Engineer: The target is a DUF6894 domain-containing protein from Bradyrhizobium erythrophlei: MQKFFFDMKDGVPLRDSVGLEFKTNADAIAHCKVLAQHFRDESLRDDQDLEISVVNALGREIHRQFVHRE

The starting nanobody, numbered sequentially along its chain, is: QVQLVESGGGLAQAGGSLRLSCAASGRTSSSKIVAWFRQPPGKEREFVAAGTSNMRSTYYADSVKGRFTISRDNAKNTVYLQMNSLKPEDTAVYYCAAEDVSRYRPNMEYDYWGQGTQVTVSS

Folding the sequences together gives this model.
Amino acid sequence: MQKFFFDMKDGVPLRDSVGLEFKTNADAIAHCKVLAQHFRDESLRDDQDLEISVVNALGREIHRQFVHRE
Amino acid sequence: QVQLVESGGGLAQAGGSLRLSCAASGRTSSSKIVAWFRQPPGKEREFVAAGTSNMRSTYYADSVKGRFTISRDNAKNTVYLQMNSLKPEDTAVYYCAAEDVSRYRPNMEYDYWGQGTQVTVSS
């Protein structure tokens, strides 16, 4: 089990100070996709640049994606 | 704020099926990611499956992919775990959990946990 942090940015960066445990990088990235879908379903007008970064316990970013763009 | 109650556990034979239910009650101001975890005898709790509250996006632990399905009954505020092709290693206490998700308070943790339901799979 490894801890991963899900940092968000929408003009102002917001760090995840708690994190979630996953066995693999692939599982953490899958959770990021679920998070992104969650925010897309909220349909907020002012989150068009919302971005999620997956960061491992060593502080290395292993994945990054925009919520509303490809 | 939110109470989660699991049901549907029990004894199954290898190759059999069970469906677990997670009923949510109480008041919440935020939407949630919902998940199933399990704790095998003498082992740490491990992830099983998760999804958005509408199940539009889901993912599974490798050990259960193709055998287990997370789903939701929109009318009943109930999350399910359909468990097919059960194996003895699926024996565990199964917990449902929910994570409050907010871009204004970004701490990622499962805030709500049920009491668990026992699943025992005999060979």

Analyst: Every structure and binding effect here is computed rather than measured.

Engineer: Consider G51D with N107S. The binder's G51, in CDR2, grazes target V34, while N107, in CDR3, hydrogen-bonds to target S17 and rests on V18. Does the pair raise, lower, or preserve binding?

Analyst: It lowers predicted binding sharply, leaving no reliable pose. Aspartate may crowd a tight spot, or serine may be too short, but the effects can't be separated. The starting sequence remains the working design.

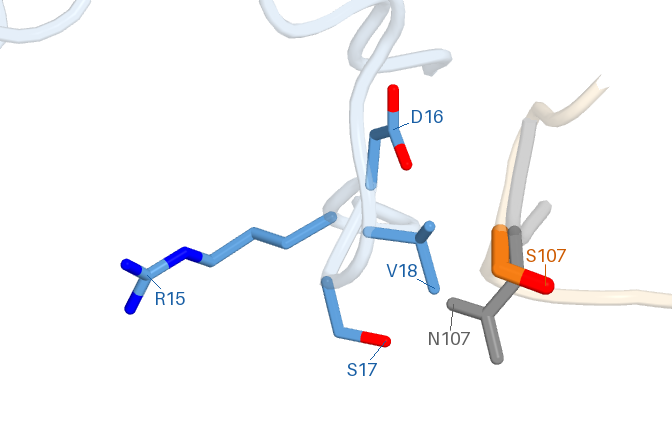
N107S near target S17 and V18, with the old side chain gray, the new one orange and target residues blue. Here and below, any dashes link polar atoms that lie close in one sampled model; some don't hold up in repeat predictions, and the text doesn't count them.

Engineer: Binder S57 lies against target V34 and Q37, and Y104 brushes target L14. Does binding get worse or better with S57P plus Y104R?

Analyst: Much worse, most likely, with no dependable placement. Proline could distort CDR2, or CDR3 could miss its aromatic ring. Neither replacement stays.

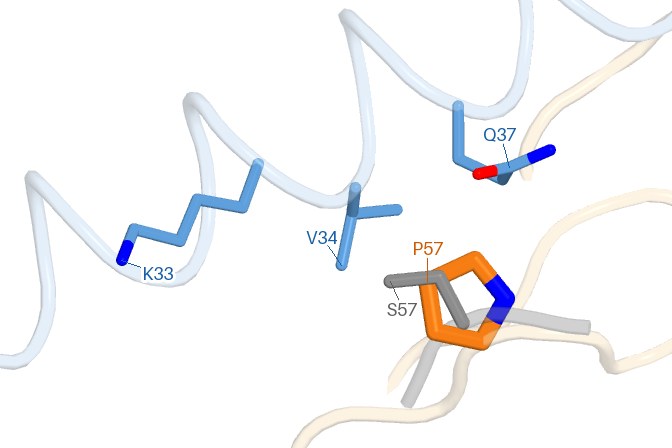
S57P beside target K33, V34 and Q37.

Engineer: Binder R56 leans on target Q37 and forms a salt bridge with D41. What does R56Y do to binding?

Analyst: It greatly weakens predicted binding, and the pose becomes uncertain. Tyrosine cannot supply the positive charge that D41 seems to favor, so R56 stays.

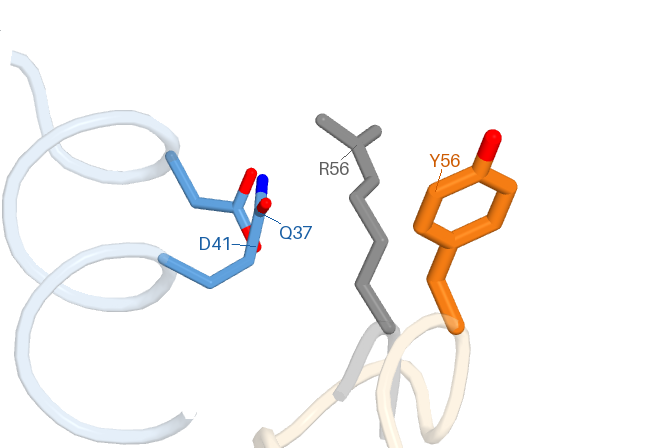
R56Y with target Q37 and D41.

Engineer: Binder M108 nestles among target F6, M8, D16, L20 and L35, with a backbone hydrogen bond to D16. Say we engineer in M108K. Gain, loss, or no real change?

Analyst: No real change is predicted. The same contacts persist, perhaps because lysine's long carbon chain can stand in for methionine. The working design keeps M108.

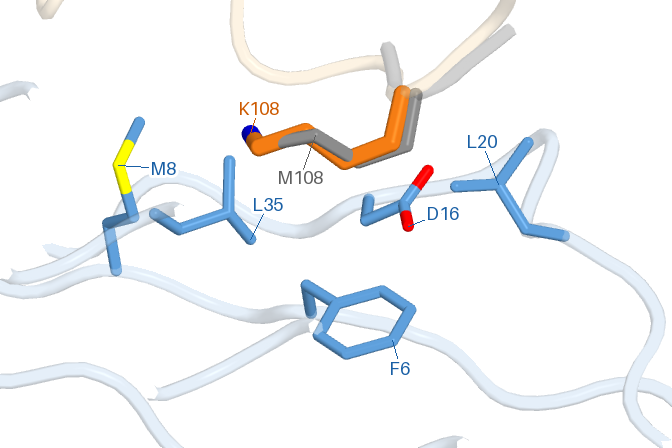
M108K among target F6, M8, D16, L20 and L35.

Engineer: Back to binder N107, which meets target S17 and V18. If we make N107K, do we lose affinity?

Analyst: No, we are predicted to gain it. Lysine keeps the V18 contact but drops the S17 hydrogen bond. Binder P106 now reaches target M8 and D16, M108 leaves M8, and R103 swaps its salt bridge to D10 for one to E42. The benefit may come from this resettling of CDR3. N107K joins the working design.

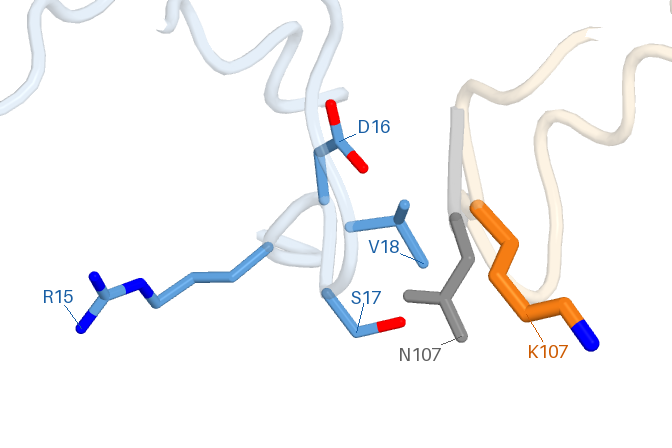
N107K along target R15, D16, S17 and V18.

Engineer: Consider T52L. Binder T52 sits against V34, Q37 and H38 on the target's helix. Does it raise, lower, or preserve binding?

Analyst: It lowers it steeply in the predictions, and no convincing complex forms. Leucine is probably too bulky for that space. We keep T52.

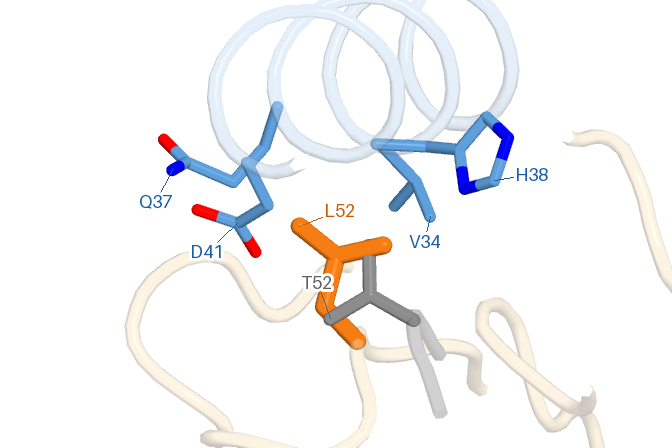
T52L facing target V34, Q37, H38 and D41.

Engineer: Binder Y110 rests on target L20. Is binding worse or better with Y110R?

Analyst: Far worse, most likely, with no trustworthy pose. A charged arginine is plausibly a poor substitute for a ring covering leucine. Y110 remains.

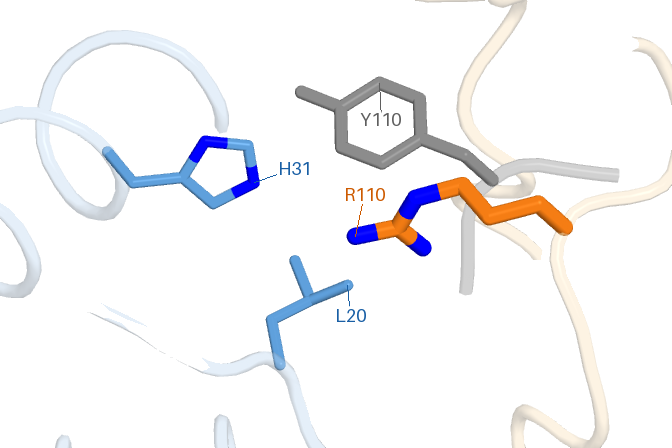
Y110R laid onto the earlier design's pose, near target L20 and H31.

Engineer: Binder T58 only skims target V34. What does T58N do to binding?

Analyst: Nothing notable; predicted binding holds steady. Asparagine makes the same glancing contact, suggesting that little depends on this side chain. It isn't carried forward.

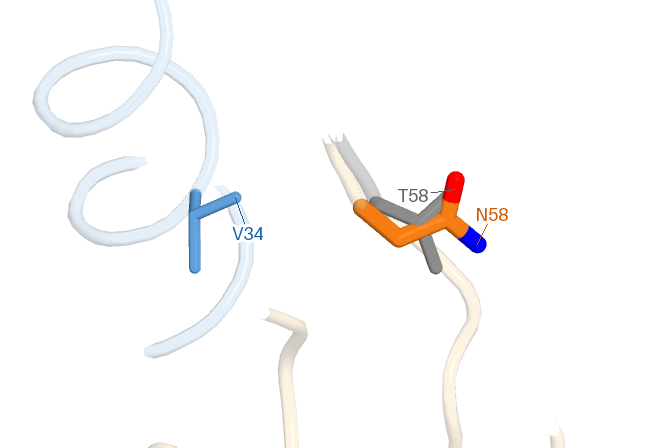
T58N near target V34.

Engineer: Binder Y104 lightly touches target L14 and L44. Say we introduce Y104A. Gain, loss, or no real change?

Analyst: A large predicted loss. Alanine makes no lasting target contact, binder P106 slips off target M8 and R15, and R103 returns from E42 to D10. The tyrosine's slight contacts don't explain so large an effect; it may help hold CDR3 in shape. We retain it.

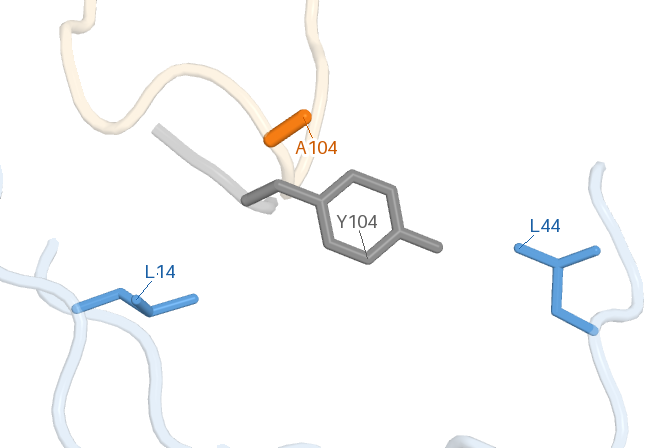
Y104A with target L14 and L44.

Engineer: If we make R56K and Y104R together, do we lose affinity? Binder R56 meets target Q37 and D41, and Y104 sits at the edge of L14 and L44.

Analyst: Yes, predicted affinity falls. K56 preserves both the Q37 contact and the D41 salt bridge, whereas R104 finds no steady partner and binder P106 loses target D16. Given Y104A, I suspect the missing tyrosine, though this pair can't establish that. Both are set aside.

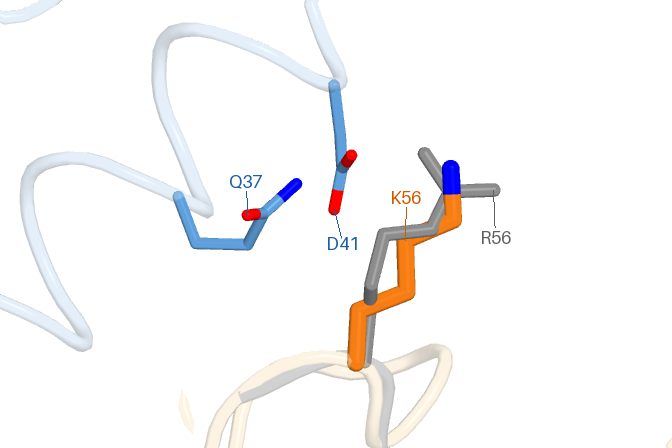
R56K beside target Q37 and D41.

Engineer: Consider N54D with Y59S. Binder N54 hydrogen-bonds to target D41, while Y59 lies over A30, H31 and V34 and hydrogen-bonds to H31. Does this raise, lower, or preserve binding?

Analyst: It lowers expected binding drastically, without a credible pose. D54 could repel target D41, and serine removes the ring, so either might be responsible. Neither is adopted.

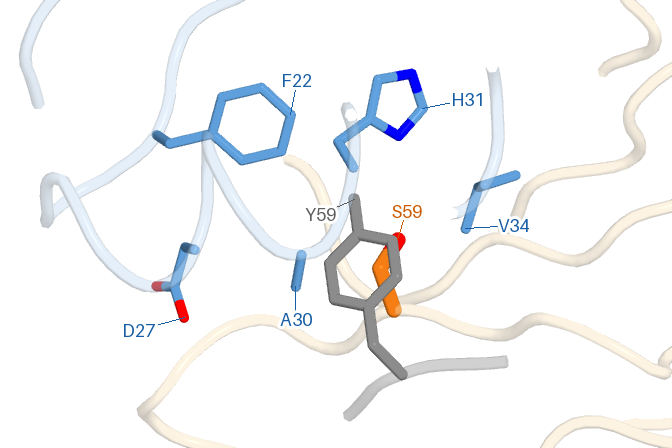
Y59S near target F22, D27, A30, H31 and V34.

Engineer: With binder N54 still hydrogen-bonded to target D41, would N54S make binding worse or better?

Analyst: Most likely neither. Serine makes that bond too, so a small, neutral donor appears sufficient. The working design keeps N54.

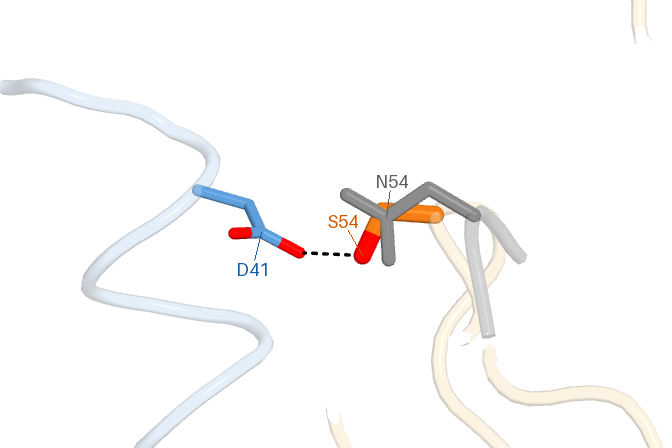
N54S next to target D41.

Engineer: Binder N54 bonds to target D41, and E99, in CDR3, hydrogen-bonds to target H31. What do N54K and E99W together do to binding?

Analyst: They are predicted to weaken it severely. K54 touches D41 without the hydrogen bond. W99 presses against target L20, H31 and L35, while binder I33 and Y59 lose interactions with H31. Tryptophan may wedge its neighbors aside, but lysine could share the blame. Both are dropped.

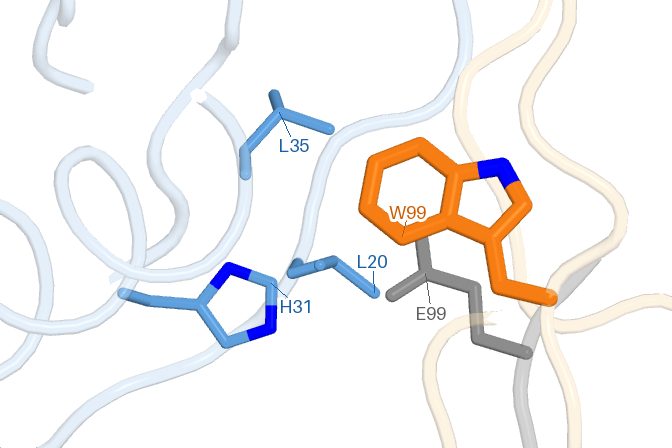
E99W among target L20, H31 and L35.

Engineer: Say we combine M55L and E99M. Binder M55 has no consistent target contact, and E99 has its bond to target H31. Gain, loss, or no real change?

Analyst: A predicted gain. L55 also stays clear of the target. M99 gives up the H31 bond and settles on L20, and binder Y59 picks up target F22. A flexible, nonpolar chain may suit this patch better than a charge, though neither replacement is isolated. Both enter the working design.

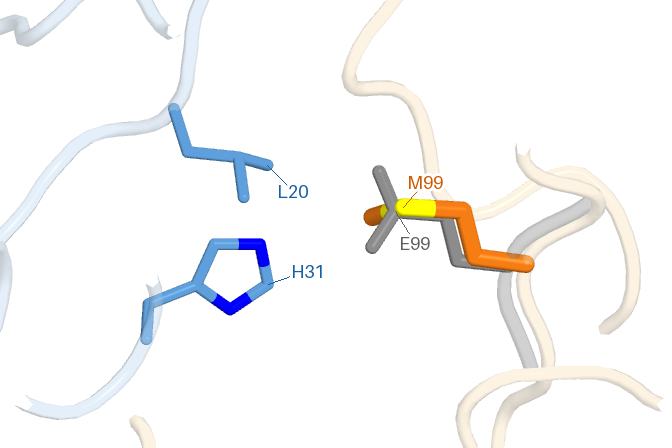
E99M with target L20 and H31.

Engineer: Binder Y59 now covers target F22, A30, H31 and V34, and hydrogen-bonds to H31. If we make Y59G, do we lose affinity?

Analyst: No, computed affinity rises. Glycine merely grazes A30 and V34. Binder I33 gains target H38 and framework E46 reaches target M1, while S57 leaves V34 and M99 leaves L20. Removing the ring may let the nanobody reseat itself. That also makes N54D the likelier problem in the step with Y59S, although serine and glycine can behave differently. Y59G is carried forward.

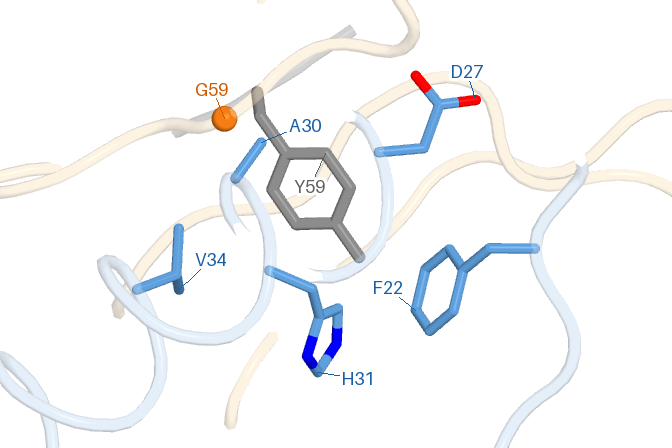
Y59G near target F22, D27, A30, H31 and V34.

Engineer: Consider K107M, where the binder's lysine rests on target V18. Does it raise, lower, or preserve binding?

Analyst: It preserves it, by prediction. Methionine also lies on V18, and binder R103 adds a contact with target M8. Length may matter more than charge here. K107 stays.

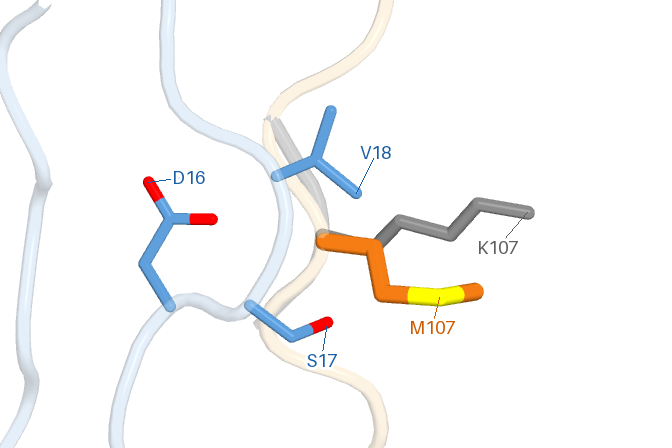
K107M beside target D16, S17 and V18.

Engineer: Which design comes out best?

Analyst: The one carrying M55L, Y59G, E99M and N107K, which has a confidently modelled interface and is predicted to bind far better than the start: QVQLVESGGGLAQAGGSLRLSCAASGRTSSSKIVAWFRQPPGKEREFVAAGTSNLRSTGYADSVKGRFTISRDNAKNTVYLQMNSLKPEDTAVYYCAAMDVSRYRPKMEYDYWGQGTQVTVSS

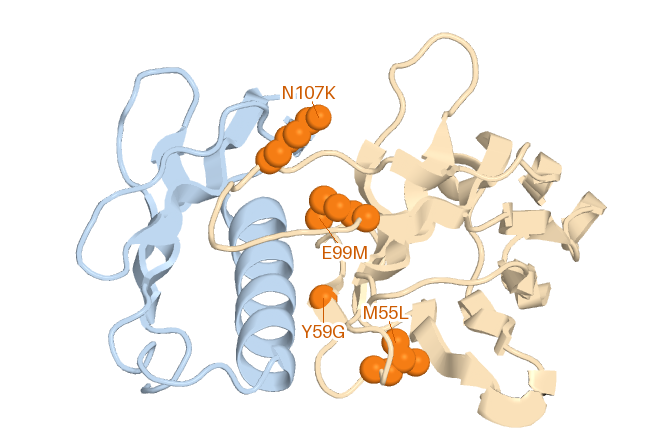
The final complex, with the target pale blue, the binder pale orange and side chains that differ from the start as orange spheres.

Engineer: What does this target want from a binder?

Analyst: Along the target's helix from V34 to D41, the predictions favor a compact binder residue at 52, a neutral hydrogen-bond donor at 54 and a positive charge at 56. Binder I33 and V101 add nonpolar packing around L35 and H38, and R103 pairs with target D47.

Across the target's stretch from L14 to L20, they favor a long side chain at binder 107, methionine or lysine at 108, and tyrosines at 104 and 110. Glycine is preferred to tyrosine at 59, and the framework of the final design meets target F22 and K23 through F47 and E46. Methionine at 99 is supported only together with L55.

The predictions argue against bulk at binder 52, tyrosine at 56, and losing the ring at 104 or 110. More tentatively, since they come only from paired replacements, they disfavor aspartate at 51, either charge at 54, proline at 57 and tryptophan at 99.